Substitutions in a minibinder against a DUF177 domain-containing protein

The site on this DUF177 domain-containing protein, from a candidate division WOR-3 bacterium, posed a mixed chemical problem. Aromatic and small nonpolar side chains lay among exposed backbone groups and charged loops, so a binder had to cover nonpolar surface without stranding polar atoms. The starting design was a helical minibinder of 77 residues. All structures and binding effects here were computed, not measured, and may be mistaken.

Target sequence: MKNPLNIPLASLKQGENKLNFELQPHDLDLQLREVAENPSFEFIVGPVAVALAITRSGLRLMVSGSVSYRAKLECSMCACEYEWDFCEPLTAEFLSCDEEVEEPGRRRECDDQGGLHGNWLDLMPMVHDAIHLAVPIAPRCRPDCRGLCPDCGADLNQGQCGCALVAASKTVPGLP

Starting binder sequence: SRNSRADREIQDLIMEVLERQAQLGEKSLEDEAVRLYRRLDSYYREDFIDMLEWMERNKAPGSDLRKAAEALLARVQ

Folding the sequences together gives this model.
Amino acid sequence: MKNPLNIPLASLKQGENKLNFELQPHDLDLQLREVAENPSFEFIVGPVAVALAITRSGLRLMVSGSVSYRAKLECSMCACEYEWDFCEPLTAEFLSCDEEVEEPGRRRECDDQGGLHGNWLDLMPMVHDAIHLAVPIAPRCRPDCRGLCPDCGADLNQGQCGCALVAASKTVPGLP
Amino acid sequence: SRNSRADREIQDLIMEVLERQAQLGEKSLEDEAVRLYRRLDSYYREDFIDMLEWMERNKAPGSDLRKAAEALLARVQ
Repeated sequence: MKNPLNIPLASLKQGENKLNFELQPHDLDLQLREVAENPSFEFIVGPVAVALAITRSGLRLMVSGSVSYRAKLECSMCACEYEWDFCEPLTAEFLSCDEEVEEPGRRRECDDQGGLHGNWLDLMPMVHDAIHLAVPIAPRCRPDCRGLCPDCGADLNQGQCGCALVAASKTVPGLP
Repeated sequence: SRNSRADREIQDLIMEVLERQAQLGEKSLEDEAVRLYRRLDSYYREDFIDMLEWMERNKAPGSDLRKAAEALLARVQ
């Protein structure tokens, strides 16, 4: 399966080009196999939708758009698995280098661009980064999650555990 | 070795022919696209085939440009 986000420059007209992709996480992981041993999109549930507007003005390429997906996360408070919808912005700018620049000593701006390789623009790294940077450090299944009891590990969202009552009563077994 | 500017210009011409073929649907435009493709250096032919295959996979189903790319691909493989 070839990387659909590796876009040939010849397919882009001057002006705005609108492109839409629906990608499976497995297919995205195949494109990253050379640099990673494990799937990097395993937490994604269902398809990844990439909507791009690529504006070509001479040698300049302006990329804007969004990536939308559903992710399976683990709540940092109660450890439950839950699903969440993400929609992350995409933005980038590139200069294509179609011919040699003959200005001695001048460094061409296009010489420092990741993703632009000859006649192809690979936007997979940008999408990868947008997805992984959006994962919260401490995800929560809901804003008012009560978490787990530090003593017994009970899910406090399901009700009150008995640890506080037992501690207060000390020697009364079975007290509710 | 290769004149990359000349081959880029030929690629651009092929793309213009494909776009006109998509708009007009004329068989003679297919012949012109094949003739221009034959003028590409063999190195640029392989890259251009990869581009046509990308268009076949990723342009909207049934789009006229996708159909033009499919027609050229069928003629040159």

Binder helix 3 formed the initial interface. Its W54 lay against target I7, P8, F21 and W120, among others, and hydrogen-bonded to the backbone of target P4 and N6. All substitutions below were made in the binder, each time on the best design so far.

The first mutant carried E19R in helix 1, where the glutamate had no lasting target contact. Predicted affinity was higher, and the substitution was kept. The arginine hydrogen-bonded to the backbone of target S11 and lay against K13, while binder D12 gained a salt bridge to target R56. The longer side chain probably helped anchor helix 1.

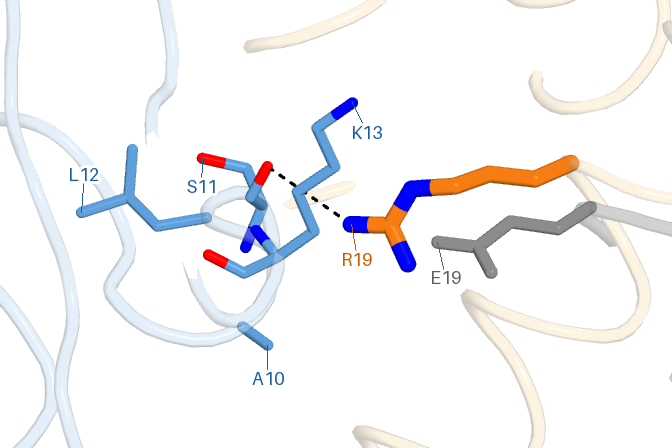
E19R beside target A10, S11, L12 and K13, with the old side chain in gray, the new one in orange and target residues in blue. Throughout, dashed lines are the polar contacts of just the one model drawn; the text goes by what most predictions agree on, which may be fewer bonds.

Q23E added a negative charge at a helix 1 position with no persistent target contact. The mutant ranked about level with the best design so far and was not kept. The glutamate also stayed clear of the target, which likely explains the indifference.

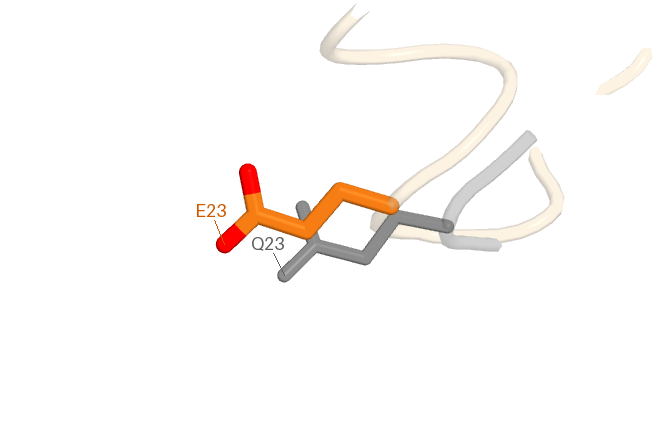
Q23E, with no target residue near enough to be drawn.

Q11M and M51Q were made together. Binder Q11 in helix 1 had grazed target A10 and N119, and M51 in helix 3 had rested on target P8, A10, S11 and W120. The pair outperformed its parent in silico and was carried forward. M11 only brushed target N119, whereas Q51 still lay against P8, A10 and W120 and added a hydrogen bond to the A10 backbone. Binder R8 also gained a hydrogen bond to target N119, and F48 settled against target A10. An amide that satisfies a backbone group offers a plausible reason, although neither substitution was tested alone.

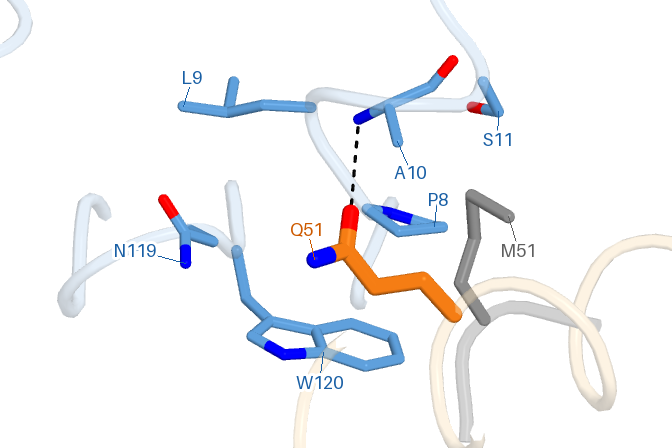
M51Q among target P8, A10, S11 and W120.

Another mutant combined S1N, S4D and D47L. Binder S1 had skimmed target E100, S4 had hydrogen-bonded to the backbone of target E99, and D47 in helix 3 had hydrogen-bonded to target N119 and W120. It ranked far lower and was dropped. No reliable binding mode emerged. Leucine cannot make the aspartate's hydrogen bonds, and D4 may have been repelled by the acidic target loop, but these effects could not be separated.

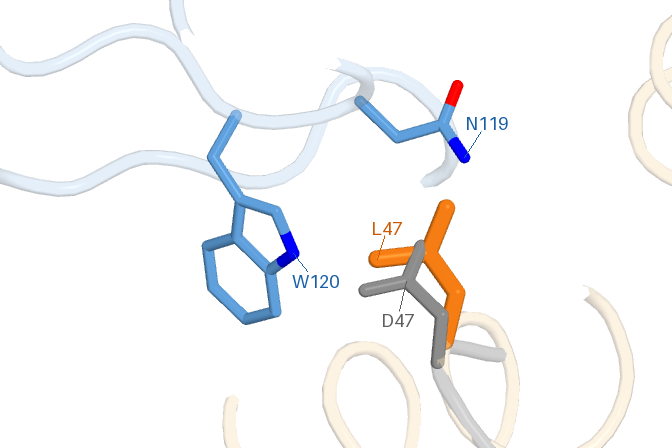
D47L near target N119 and W120, with the mutant overlaid on the earlier pose.

D47G alone removed the side chain that bonded to target N119 and W120. Predicted affinity was much lower, and the aspartate stayed. The binder could not be placed with confidence, possibly because glycine both forfeits those bonds and weakens helices.

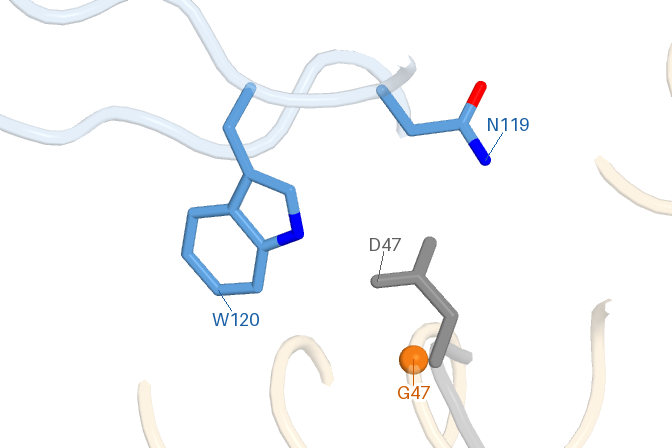
D47G near target N119 and W120, superimposed on the earlier pose.

D47W put a large aromatic ring in place of the same hydrogen-bonding carboxylate. This mutant underperformed badly in silico and was discarded. Its position on the target was uncertain, suggesting that added nonpolar surface could not replace a compact hydrogen-bond acceptor.

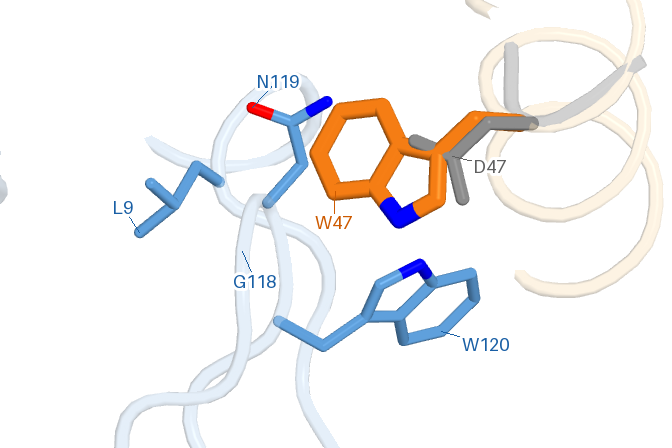
D47W near target L9, G118, N119 and W120, overlaid on the earlier pose.

Q51F replaced the glutamine that lay against target P8 and W120 and bonded to the A10 backbone. It was predicted to destabilize the complex severely and was rejected. No dependable pose was found. Methionine had been accommodated here without that bond, so the rigid, bulky ring was probably a greater problem than the lost polarity.

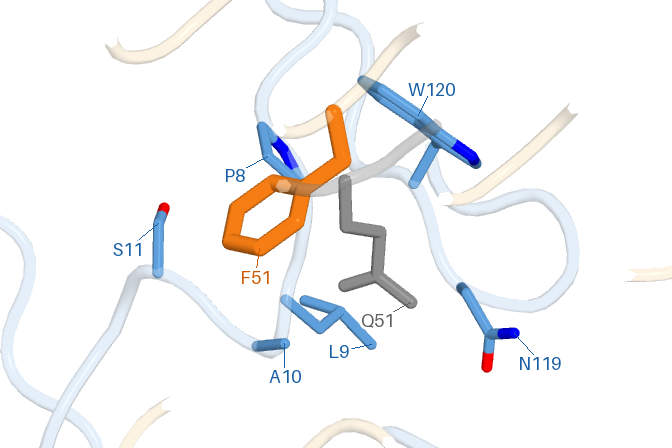
Q51F among target P8, A10, S11 and W120.

M15Y was paired with N58V. Binder M15 in helix 1 had rested on target A10, and N58 in helix 3 had lightly touched target P4. The mutant ranked lower and was set aside. Y15 covered target A10 and S11, V58 reached target F21, and binder D50 formed a salt bridge with target K2. However, binder R8 and Q51 lost their hydrogen bonds to target N119 and A10, and F48 left A10. The tyrosine may have crowded its neighbors, though the valine could also have contributed.

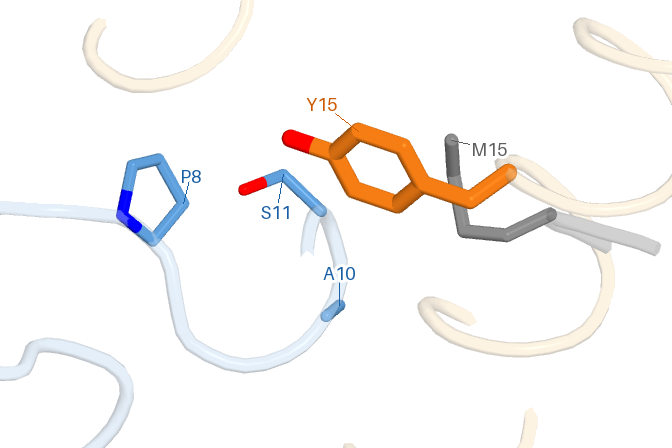
M15Y beside target P8, A10 and S11.

R19Y exchanged the arginine, which at this stage simply lay against target K13, for an aromatic residue. Predicted affinity fell sharply, so the arginine was retained. The binder shifted, and Y19 only skimmed target A10 through K13. Binder R5 lost contact with target D98, and R8 lost its hydrogen bonds to target C97 and N119. In this setting the stiffer side chain apparently disturbed the seating of helix 1.

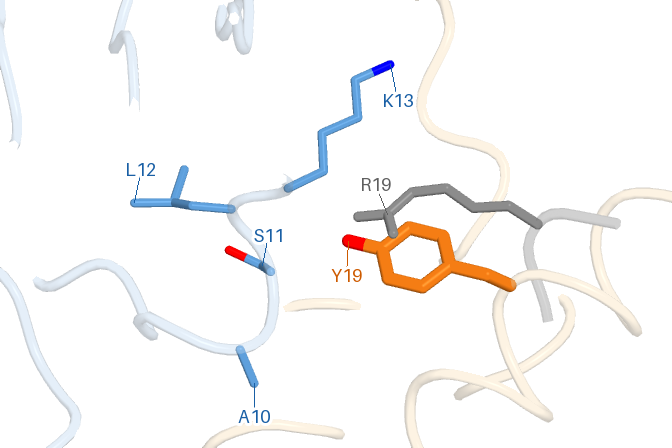
R19Y beside target A10, S11, L12 and K13.

R5N removed a helix 1 arginine that touched target D98 and formed a salt bridge with E100. The ranking was essentially unchanged, and the substitution was not adopted. The asparagine made only slight contact with target D98. The salt bridge was probably worth little, as is common for ion pairs exposed to water.

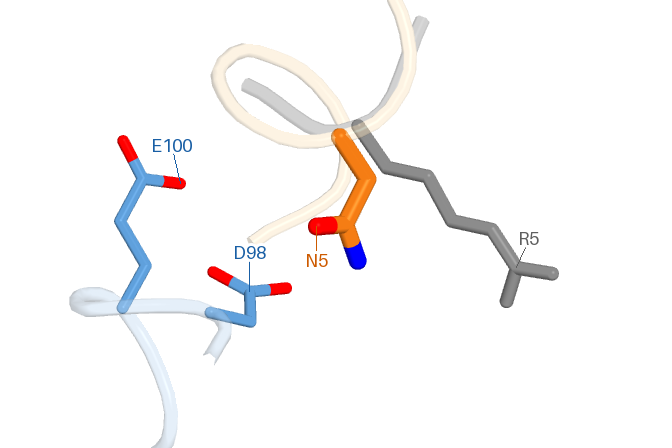
R5N near target D98 and E100.

D47T offered a hydroxyl in place of the carboxylate bonded to target N119 and W120. The mutant ranked far below the best design so far and was dropped. It had no well-defined pose. Polarity alone seemed insufficient, perhaps because the branched, neutral threonine lacks the geometry and charge of aspartate.

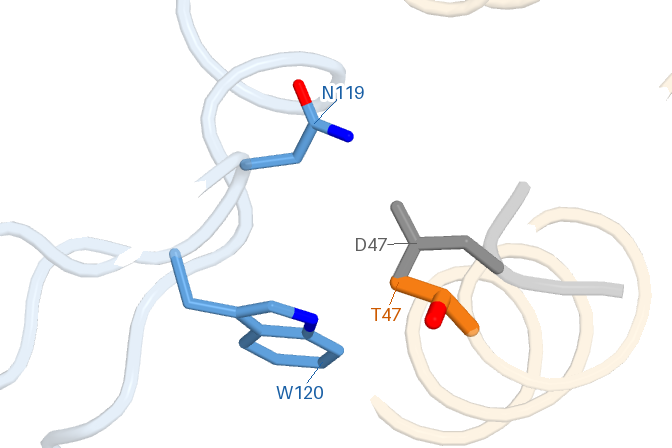
D47T next to target N119 and W120.

R19D and Q51N shortened the side chains that touched target K13 and bonded to the target A10 backbone, respectively. Together they were predicted to destabilize the complex greatly, and neither was kept. No trustworthy placement resulted. Both residues may have fallen short of their partners, but their separate effects were unknown.

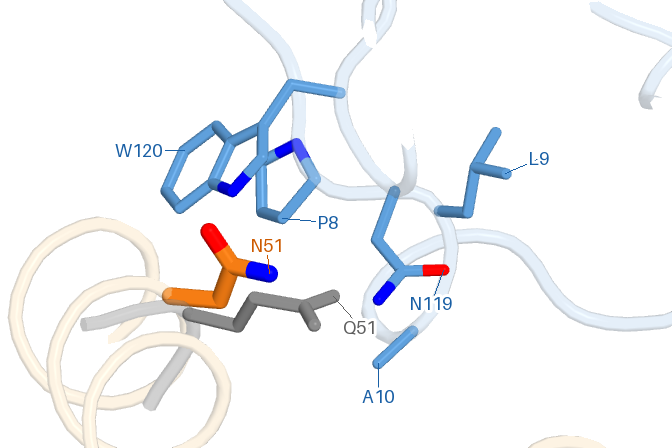
Q51N near target P8, A10 and W120, superimposed on the earlier pose.

M15S with D47P altered the methionine resting on target A10 and the aspartate bonded to target N119 and W120. Predicted affinity was far lower, and the pair was rejected. The binding mode was unresolved. Serine offers little nonpolar surface, while proline lacks the carboxylate and can distort a helix, so either could have been responsible.

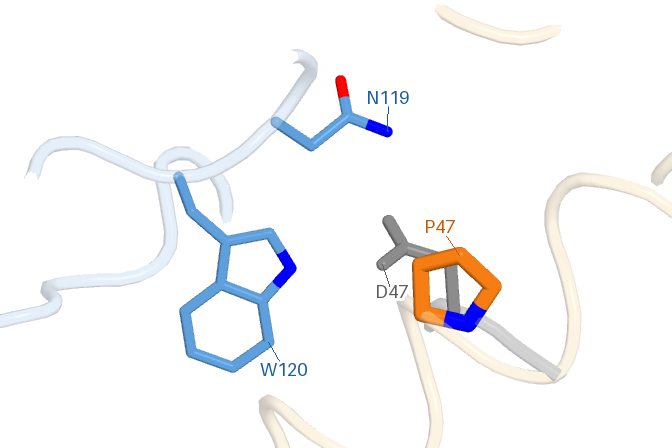
D47P near target N119 and W120, overlaid on the earlier pose.

M15V, R19Y and Y44H were then combined. Binder M15 had contacted target A10, R19 had contacted target K13, and Y44 in helix 3 had brushed target E99 and N119. The mutant underperformed in silico and was not kept, although the drop was smaller than for R19Y alone. V15 still touched target A10, H44 grazed N119, and Y19 now lay against K13 and hydrogen-bonded to the S11 backbone. Binder R5 again left target D98. Tyrosine could therefore fit at position 19, possibly because the smaller valine one turn away made room.

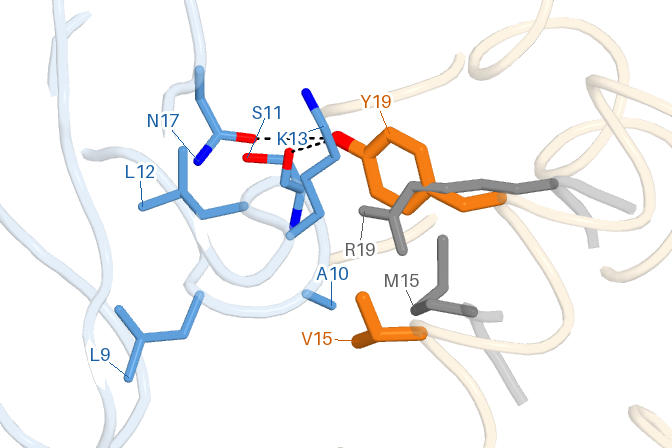
R19Y and M15V beside target A10, S11, L12 and K13.

F48M and N58R changed helix 3 residues that had covered target A10 and grazed target P4, respectively. This mutant ranked much lower and was discarded. It yielded no credible pose. Losing the ring may have loosened the packing around target A10, or the arginine may have fitted poorly near P4; the pairing left this open.

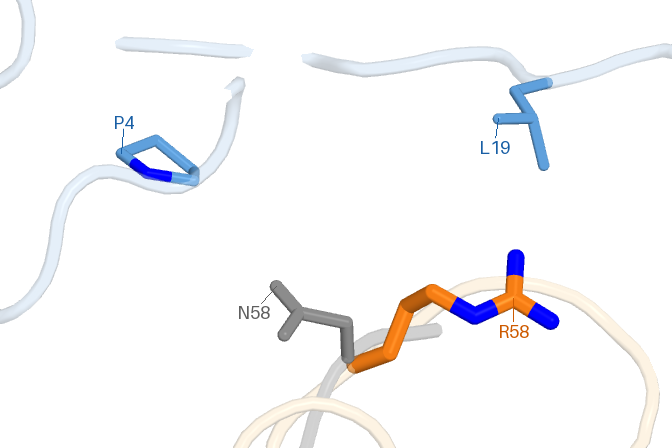
N58R near target P4 and L19.

R19L and Q51R replaced the arginine against target K13 and the glutamine bonded to target A10. The combination lowered predicted affinity steeply and was dropped. The binder adopted a different pose, with L19 brushing target A10 and N119 and R51 hydrogen-bonding to the backbone of target P4 and N6, formerly the partners of binder W54. The long, charged arginine may not have fitted the original space, although the leucine could share the responsibility.

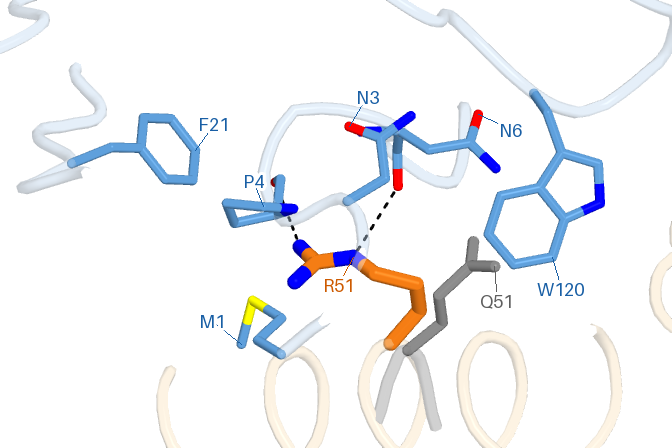
Q51R near target P4, N6, F21 and W120, with the earlier binder overlaid on the new pose.

E26D, Y44N and D50E were introduced together. Binder E26, in a loop, had no regular target contact, Y44 had brushed target E99 and N119, and D50 in helix 3 had rested on target W120. The mutant ranked higher and became the best design so far. Neither D26 nor N44 held a target contact, and E50 still lay against target W120. Binder R57 no longer brought its charge close to that of target K2, which may have eased repulsion, but the contacts did not clearly explain the gain or assign it to one substitution.

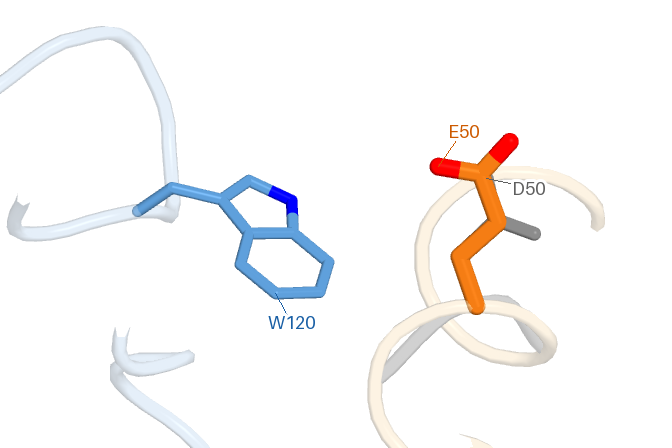
D50E beside target W120.

That mutant was the best overall. It carried Q11M, E19R, E26D, Y44N, D50E and M51Q, ranked far higher than the starting design, and had a confidently predicted interface.

Final binder sequence: SRNSRADREIMDLIMEVLRRQAQLGDKSLEDEAVRLYRRLDSYNREDFIEQLEWMERNKAPGSDLRKAAEALLARVQ

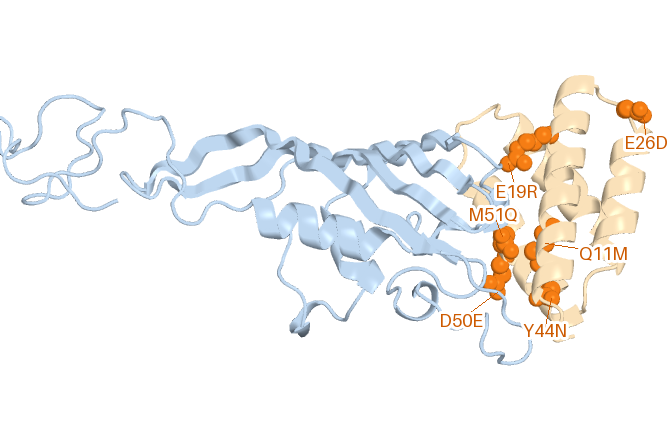
The final complex, with the target in pale blue, the binder in pale orange and side chains that differ from the start as orange spheres.

The predictions favored a binder that centered helix 3 on target P8, A10 and W120 and met the nearby polar groups precisely. Aspartate at binder position 47, bonded to target N119 and W120, was strongly preferred, since every mutant lacking it ranked far lower. Position 51 suited a flexible, medium-length side chain, with glutamine able to reach the target A10 backbone. Binder W54 supplied both packing and backbone hydrogen bonds, though it was never varied. Nonpolar M15, F48 and M55 of the binder covered target A10, and the acidic residue at position 50 lay against target W120.

On binder helix 1, the predictions favored arginine at position 19 beside target S11 and K13, accompanied by R8 bonding to target C97 and N119 and D12 pairing with target R56. Binder positions 5 and 23 each tolerated the substitution tried. The changes to avoid, by these predictions, were replacing D47 and placing bulky rings at positions 19 or 51, and possibly at 15.